Student: The target is an SRPBCC family protein from Bacteroidota, possibly a single domain of it, with this sequence: MNHAVIHITWIMLILAGCEHPSADQKKITTGTMTYPVKNISVSINRPADEVYQFASRAENFPKWVAFVRSISKQGDLWIGKTDQGDIQIKWPAPNAFGILDHEVTLANGQTVNNPMRVIANNKGCEFVFTLFWMPGRTQAEFEEDAKLVAADLQTLKETMERSE

The starting minibinder is: NDPYDYTGLTGEEYEAVSEEFVAQLLKKAEEAGKAPPNVQSIANADDEDLTRYESYGFTMEELREIRAFFKAYFEYLARQ

Predicted structure:
């Protein structure tokens, strides 16, 4: 348990160079206010409101997010069943801005904020997910997470565009 | 003619009016059992596309006013 966290921390320190005397490494260890990030998106040939209406319904999450097998509401939270254990999802209130920012608490107790939104683009839309490289993730894990997000967004795109 | 001129407001005024229109959109959407309309979609809609929102209980005059407001507000934000 703690050994896995320590191992990941060692990798992060080596990659970030936080103990090195160079100005770049000192910036990484002392001055960084942001985690590395990937903004991942797809263009969808459907009106933004249609995509928002589908994606804003948490019960649809398993239809396009491969990681989640099923979902149910429990009080103000949603419980997602996954092969890695149950997750809790704090889903955003309905809004007029296409905002789908949500918080996930993983089975191990780690909480992740996932900025996500639908942005109108002419008569269609962009669906955008912002993936942060959180402490404790290796580069390989972060890159795999990004591929899985991209695949899920592609599934959403195909689902919305098929429903003509 | 266009009776809806929302240009020239202060940032504080744009925010206050935006809150009022957003509250109206949320209320109509809840009453209609629909997800709220996206204000950027409304701002960019032509009159034909605006008719999509009549099912929420809006008149076309109300929709044209909401569109005019958010067009002006987004132009203001782009200049800041």
């Amino acid at each position: 348990m703690n050994h896995a966290v320590i191992h990941i921390t060692w990798i992060m320190l080596i990659l970030a160079g936080c103990e090195h005397p160079s100005a770049d490494q000192k910036k990484i260890t002392t001055g960084t206010m942001t985690y590395p990030v990937k903004n991942i998106s797809v263009s969808i040939n459907r009106p933004a409101d249609e995509v928002y209406q589908f994606a804003s319904r948490a019960e649809n999450f398993p239809k396009w997010v491969a990681f989640v097998r099923s979902i149910s509401k429990q009080g103000d939270l949603w419980i997602g069943k996954t092969d890695q254990g149950d997750i809790q999802i704090k889903w955003p209130a309905p809004n007029a801005f296409g905002i789908l920012d949500h918080e996930v608490t993983l089975a191990n107790g780690q909480t992740v904020n996932n900025p996500m939104r639908v942005i109108a683009n002419n008569k269609g839309c962009e669906f955008v997910f912002t993936l942060f490289w959180m402490p404790g993730r290796t580069q390989a894990e972060f890159e795999e997470d990004a591929k899985l997000v991209a695949a899920d967004l592609q599934t959403l795109k195909e689902t919305m565009e098929r429903s003509e | 003619n266009d009776p809806y001129d929302y240009t020239g407001l202060t940032g504080e005024e744009y925010e206050a009016v935006s809150e009022e229109f957003v509250a109206q959109l949320l209320k109509k959407a809840e009453e209609a059992g629909k997800a709220p309309p996206n204000v950027q979609s409304i701002a960019n809609a032509d009159d034909e596309d605006l008719t999509r929102y009549e099912s929420y209980g809006f008149t076309m005059e109300e929709l044209r006013e909401i569109r005019a407001f958010f067009k002006a507000y987004f132009e203001y934000l782009a200049r800041q």

Tutor: All the structures and effects discussed here are computed, with predicted complexes judged at their binding interface, and none is measured.

Student: What does Gln40Phe, in the binder's second helix, do?

Tutor: It leaves the ranking essentially unchanged. Gln40 rests against the target's Ala120, whereas the phenylalanine only grazes the target's Phe97. The ring seems to find no snug seat in this design, and the starting sequence remains our template, the best design so far.

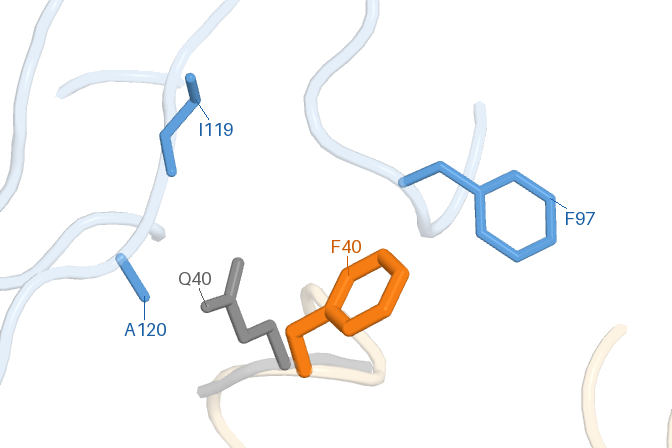
Gln40Phe near the target's Phe97, Ile119 and Ala120, with the old side chain in gray, the new one in orange and target residues in blue. Here and below, any dashes link polar atoms that lie close in one sampled model; the discussion ignores those that don't recur across predictions.

Student: What about Lys34Leu, in the loop after the first helix?

Tutor: The modelled interaction gets stronger, and this mutant becomes the template. Lys34 has no consistent contact with the target, while leucine brushes the target's Gln53. A shorter, uncharged side chain may sit more comfortably at this edge, though so light a touch hardly explains the gain.

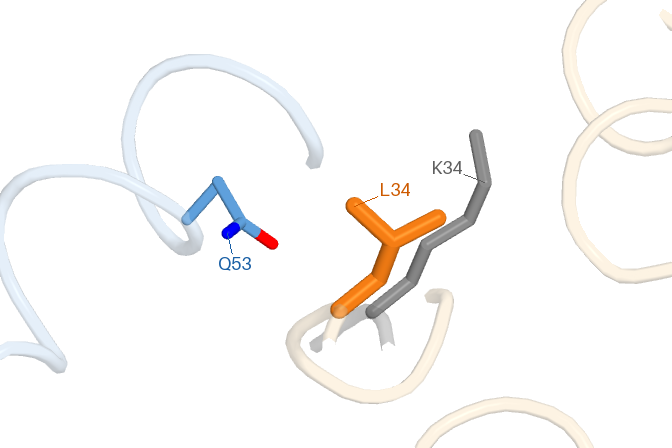
Lys34Leu beside the target's Gln53.

Student: And Asn38Trp, further along that loop?

Tutor: It ranks far lower. Asn38 makes a backbone hydrogen bond to the target's Asp49, but with tryptophan the binder can't be placed reliably on the target. The double ring is probably too bulky for the space, so the template stays.

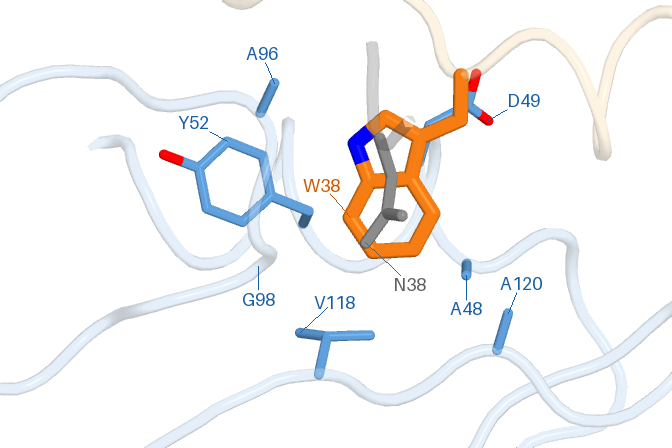
Asn38Trp among target residues including Ala48, Asp49, Tyr52 and Ala96.

Student: How do Val17Leu, Asn38Leu and Val39Thr fare together?

Tutor: They are predicted to stabilize the complex, and all three enter the template. Position 17, in the first helix, has no lasting target contact before or after. Leu38 keeps the backbone hydrogen bond to the target's Asp49 and nestles among its Ala48, Asp49, Tyr52, Ala96 and Gly98. Thr39, in the second helix, keeps valine's backbone-to-backbone hydrogen bond with the target's Ala96 but gives up the packing against Phe97. Filling a largely nonpolar pocket with leucine is a plausible source of the gain, but this mutant can't apportion the credit.

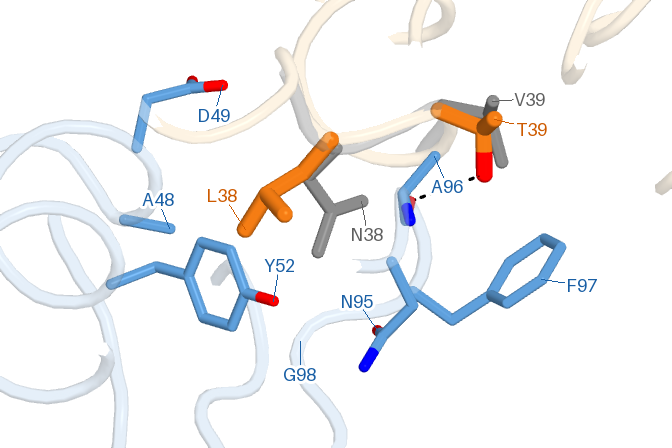
Asn38Leu and Val39Thr with target residues including Asp49, Tyr52, Ala96 and Phe97.

Student: What happens with Pro37Ser, in the same loop?

Tutor: The mutant ranks much lower and is dropped. Pro37 only skims the target's Asp49 and Ala96, yet serine leaves the prediction without a dependable binding arrangement. Proline restricts the backbone, so its likely role is to hold the loop in a shape that presents the neighboring residues to the target.

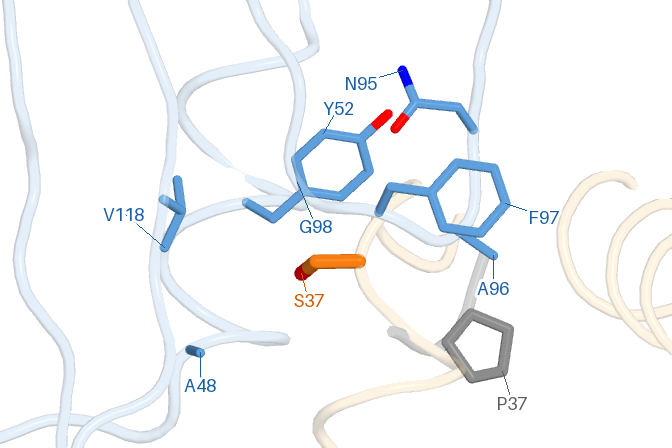
Pro37Ser, with the mutant laid onto the earlier design's pose, near target residues including Tyr52, Asn95 and Ala96.

Student: And Leu25Tyr, in the first helix?

Tutor: The modelled interaction gets much weaker, so Leu25 stays. Leucine makes only glancing contact with the target's Ala96. Tyrosine leans against it more fully, and the binder's Val22 now reaches it too. These added contacts don't account for the loss, although the larger ring might disturb how the helix sits.

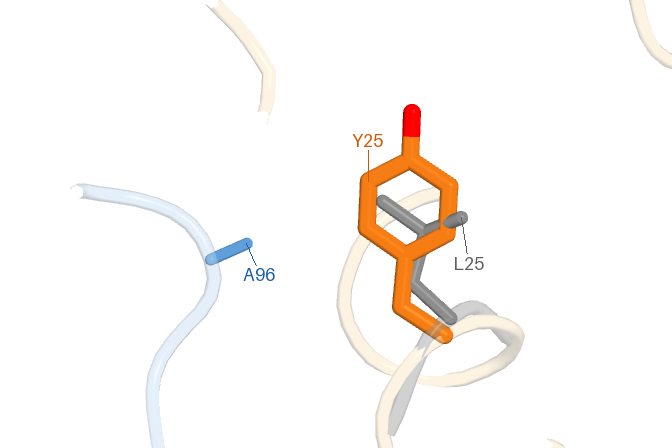
Leu25Tyr next to the target's Ala96.

Student: What does Tyr53Trp do in the binder's third helix?

Tutor: It ranks higher and is carried forward. Like tyrosine, tryptophan lies against the target's Asp49 and hydrogen-bonds to it, with a ring NH available as donor in place of the hydroxyl. The binder's Arg52 loses its salt bridge to that aspartate, yet the mutant still comes out ahead. Perhaps the broader ring covers the site better, but the contacts alone don't show why.

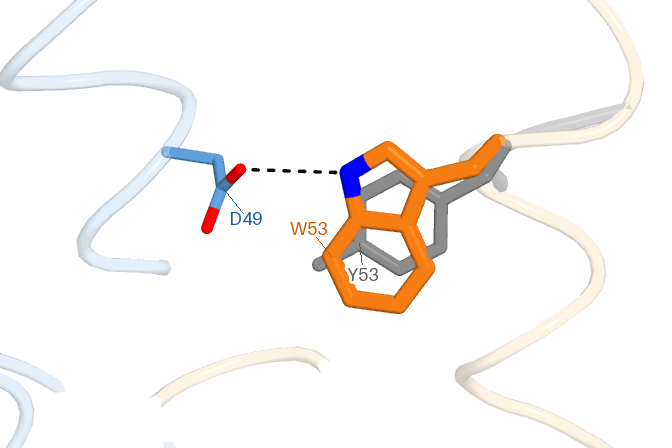
Tyr53Trp at the target's Asp49.

Student: How about Val22Trp, back in the first helix?

Tutor: That is predicted to destabilize the complex severely. Val22 sits against the target's Phe97, while tryptophan meets Asn95 and Ala96 instead. The binder's Leu26 loses touch with the target's Asn95. Its Thr39 gains packing against the target's Ala96 but loses a side-chain hydrogen bond to that residue's backbone. The large ring appears to upset the fit along this target loop, and we keep valine.

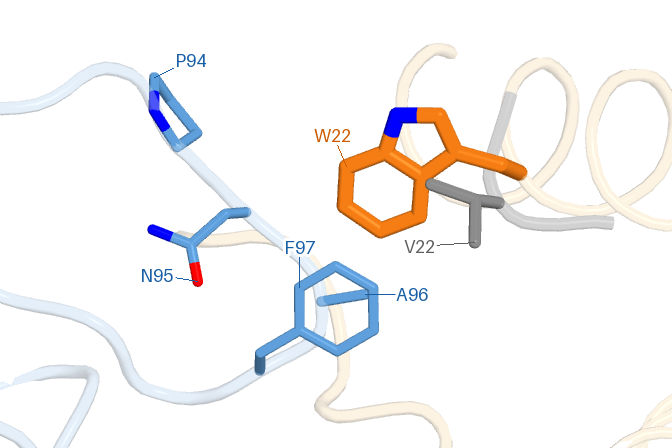
Val22Trp beside the target's Pro94, Asn95, Ala96 and Phe97.

Student: What comes of combining Leu38Ile, Ser41Tyr and Arg52Phe?

Tutor: The ranking falls sharply, and none of them is kept. In the template, Leu38 fills its pocket, Ser41 in the second helix hydrogen-bonds to the target's Asp49, and Arg52 in the third lies against the target's Pro47. The mutant has no trustworthy docked position. Replacing polar side chains with aromatic rings near a charged aspartate could crowd it or deprive it of partners, but no single mutation can be blamed from this result.

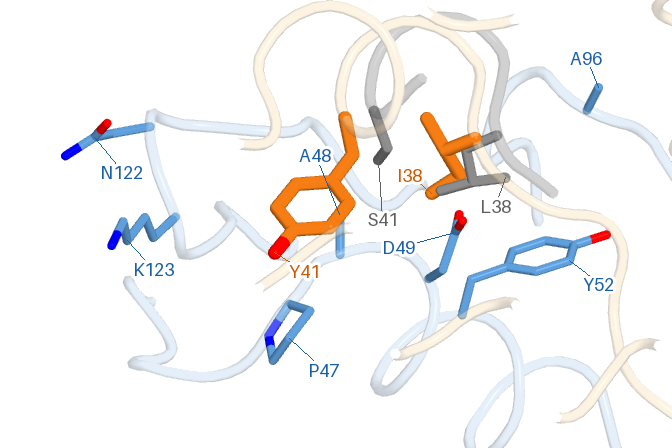
Leu38Ile and Ser41Tyr with target residues including Pro47, Asp49, Tyr52 and Lys123.

Student: And Leu38Thr?

Tutor: A much weaker modelled interaction results, so leucine stays. Of the pocket's residues, threonine retains only the target's Ala96, and the backbone hydrogen bond to the target's Asp49 disappears. The binder's Thr39 and Ser41 also lose their side-chain hydrogen bonds. Its Gln40 gains one to the target's Ala120 backbone, and its Arg52 regains the salt bridge to the target's Asp49, but these don't compensate. Threonine is probably too short and polar to anchor the loop here.

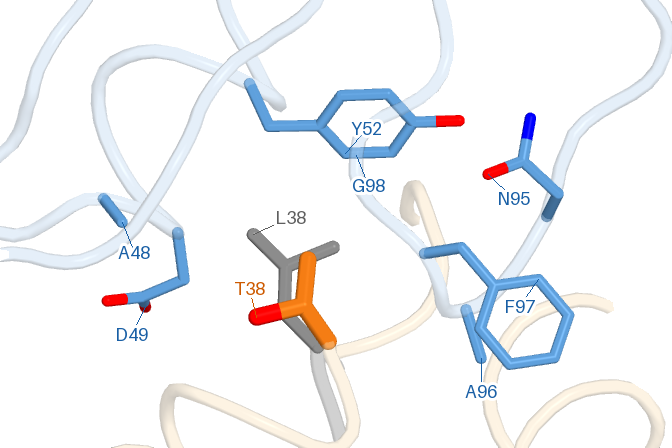
Leu38Thr among target residues including Ala48, Asp49, Tyr52 and Ala96.

Student: What about Asn1Asp, Pro3Gly and Trp53Tyr together?

Tutor: This mutant ranks lower and is set aside. Binder positions 1 and 3, in the N-terminal loop, make no steady target contact either way. Tyr53 still touches and hydrogen-bonds to the target's Asp49. The binder's Thr39 loses its side-chain bond to the target's Ala96, while Gln40 gains a bond to the target's Ala120 backbone. The drop agrees with the earlier preference for tryptophan, though the terminal mutations may contribute.

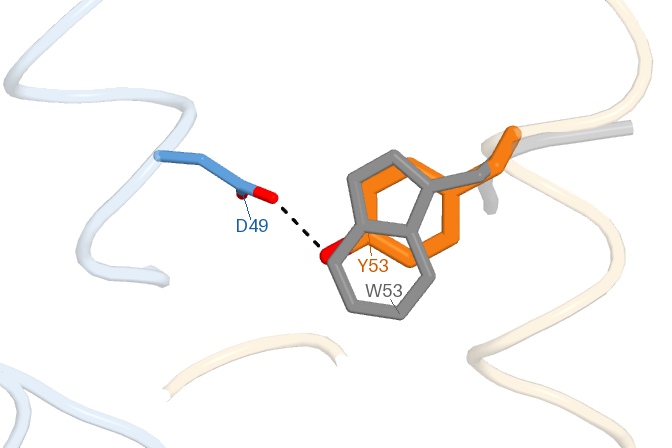
Trp53Tyr at the target's Asp49.

Student: How does Thr39Pro fare?

Tutor: It is predicted to destabilize the complex greatly, and Thr39 is retained. Threonine hydrogen-bonds to the target's Ala96 backbone through both its own backbone and its side chain. With proline, no convincing complex emerges. Proline has neither a backbone NH nor a hydroxyl, so it presumably can't sustain that pairing. Valine also lacks the hydroxyl, yet it makes the backbone bond in the starting design.

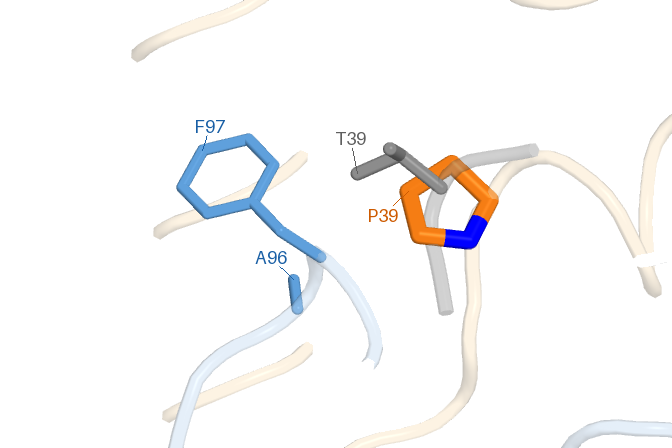
Thr39Pro beside the target's Ala96 and Phe97.

Student: What does Leu38Ile do by itself?

Tutor: It ranks about level with the template, which keeps leucine. Isoleucine preserves the backbone hydrogen bond to the target's Asp49 and the packing with Ala48, Asp49, Tyr52 and Gly98, trading Ala96 for Phe97. An equally large nonpolar side chain seems to serve just as well. That points to Ser41Tyr, Arg52Phe or the combination as the trouble in the earlier triple mutant.

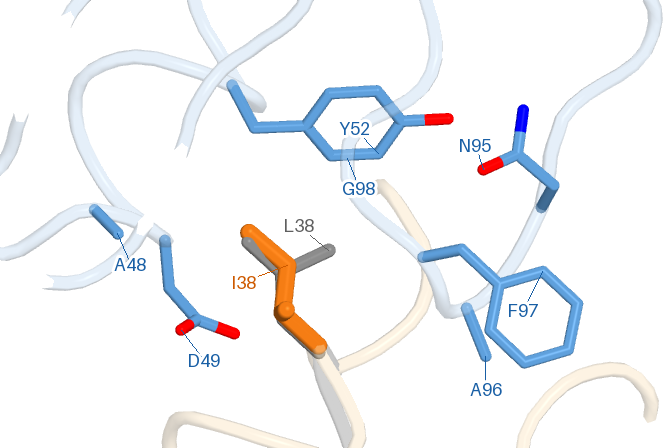
Leu38Ile among target residues including Asp49, Tyr52, Ala96 and Phe97.

Student: And Val22Thr?

Tutor: The modelled interaction weakens, so valine stays. Val22 fits against the target's Phe97, whereas threonine makes only faint contact with Ala96 and Phe97. The two side chains have nearly the same shape, but threonine swaps a methyl for a hydroxyl, which likely suits an aromatic neighbor less well. Taken with the tryptophan result, this suggests a site for something compact and nonpolar.

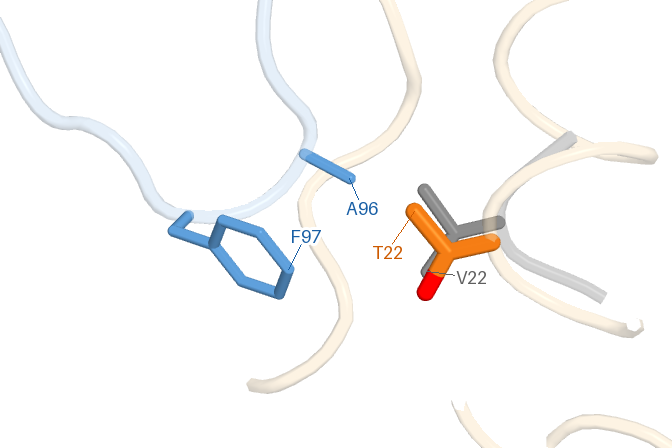
Val22Thr near the target's Ala96 and Phe97.

Student: What does Gln40Phe do on the current template?

Tutor: Here it ranks higher, and it joins the template. Gln40 rests on the target's Ala120, while Phe40 settles among Ala48, Phe97, Ile119 and Ala120, a hydrophobic patch well suited to an aromatic ring. The binder's Thr39 also gains packing against the target's Ala96 and Phe97. The same mutation makes no real difference in the starting design, so the intervening changes, possibly those next door at 38 and 39, seem to position the ring to reach this patch.

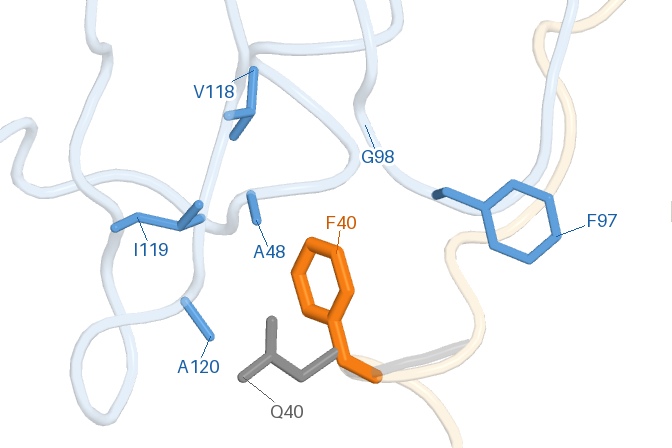
Gln40Phe with target residues including Ala48, Phe97, Ile119 and Ala120.

Student: And Leu38Val?

Tutor: It ranks far lower and isn't kept. Valine still touches the target's Asp49 and Tyr52, but loses Ala48, Ala96 and the backbone hydrogen bond to Asp49. The binder's Thr39 also parts from the target's Phe97, and its Phe40 from the target's Ala48. Valine is nonpolar but a carbon smaller than leucine or isoleucine, so underfilling the pocket apparently loosens the neighbors as well.

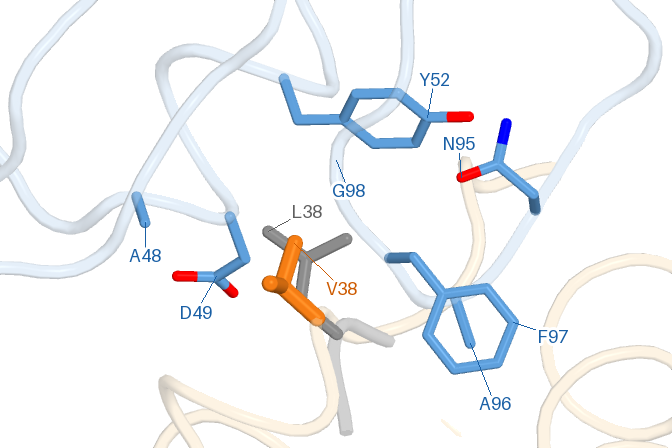
Leu38Val among target residues including Ala48, Asp49, Tyr52 and Ala96.

Student: Which design comes out best overall?

Tutor: The one carrying Val17Leu, Lys34Leu, Asn38Leu, Val39Thr, Gln40Phe and Tyr53Trp. It ranks far above the start, and its interface is predicted with confidence. Its sequence is: NDPYDYTGLTGEEYEALSEEFVAQLLKKAEEAGLAPPLTFSIANADDEDLTRWESYGFTMEELREIRAFFKAYFEYLARQ

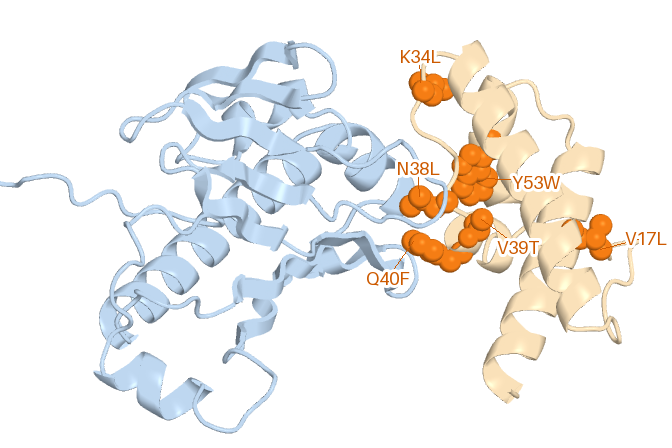
The whole final complex, with the target in pale blue, the binder in pale orange and side chains that differ from the start as orange spheres.

Student: So what does this target want from a binder?

Tutor: The predictions favor a core built on binder positions 37 to 40. That means proline at 37, probably to shape the loop, and leucine or isoleucine at 38 to fill the pocket by the target's Ala48, Asp49 and Tyr52. Position 39 needs a backbone able to pair with the target's Ala96, and threonine adds a side-chain bond. In that setting, phenylalanine at 40 covers the patch around the target's Phe97, Ile119 and Ala120.

Around this core, they favor a compact, nonpolar Val22 against the target's Phe97, Leu34 by its Gln53, and tryptophan at 53, which joins Ser41 in hydrogen-bonding to the target's Asp49. The binder's own Asp46 and Asp49 form salt bridges with the target's Lys123, and its Leu26, Ala35 and Pro36 add packing, though no mutant tests these positions.

The predictions disfavor tryptophan or threonine at 22, tyrosine at 25, serine at 37, proline at 39, and the combination that puts aromatic rings at 41 and 52. At 38 the fit looks especially exacting, with tryptophan apparently too large and valine and threonine too small.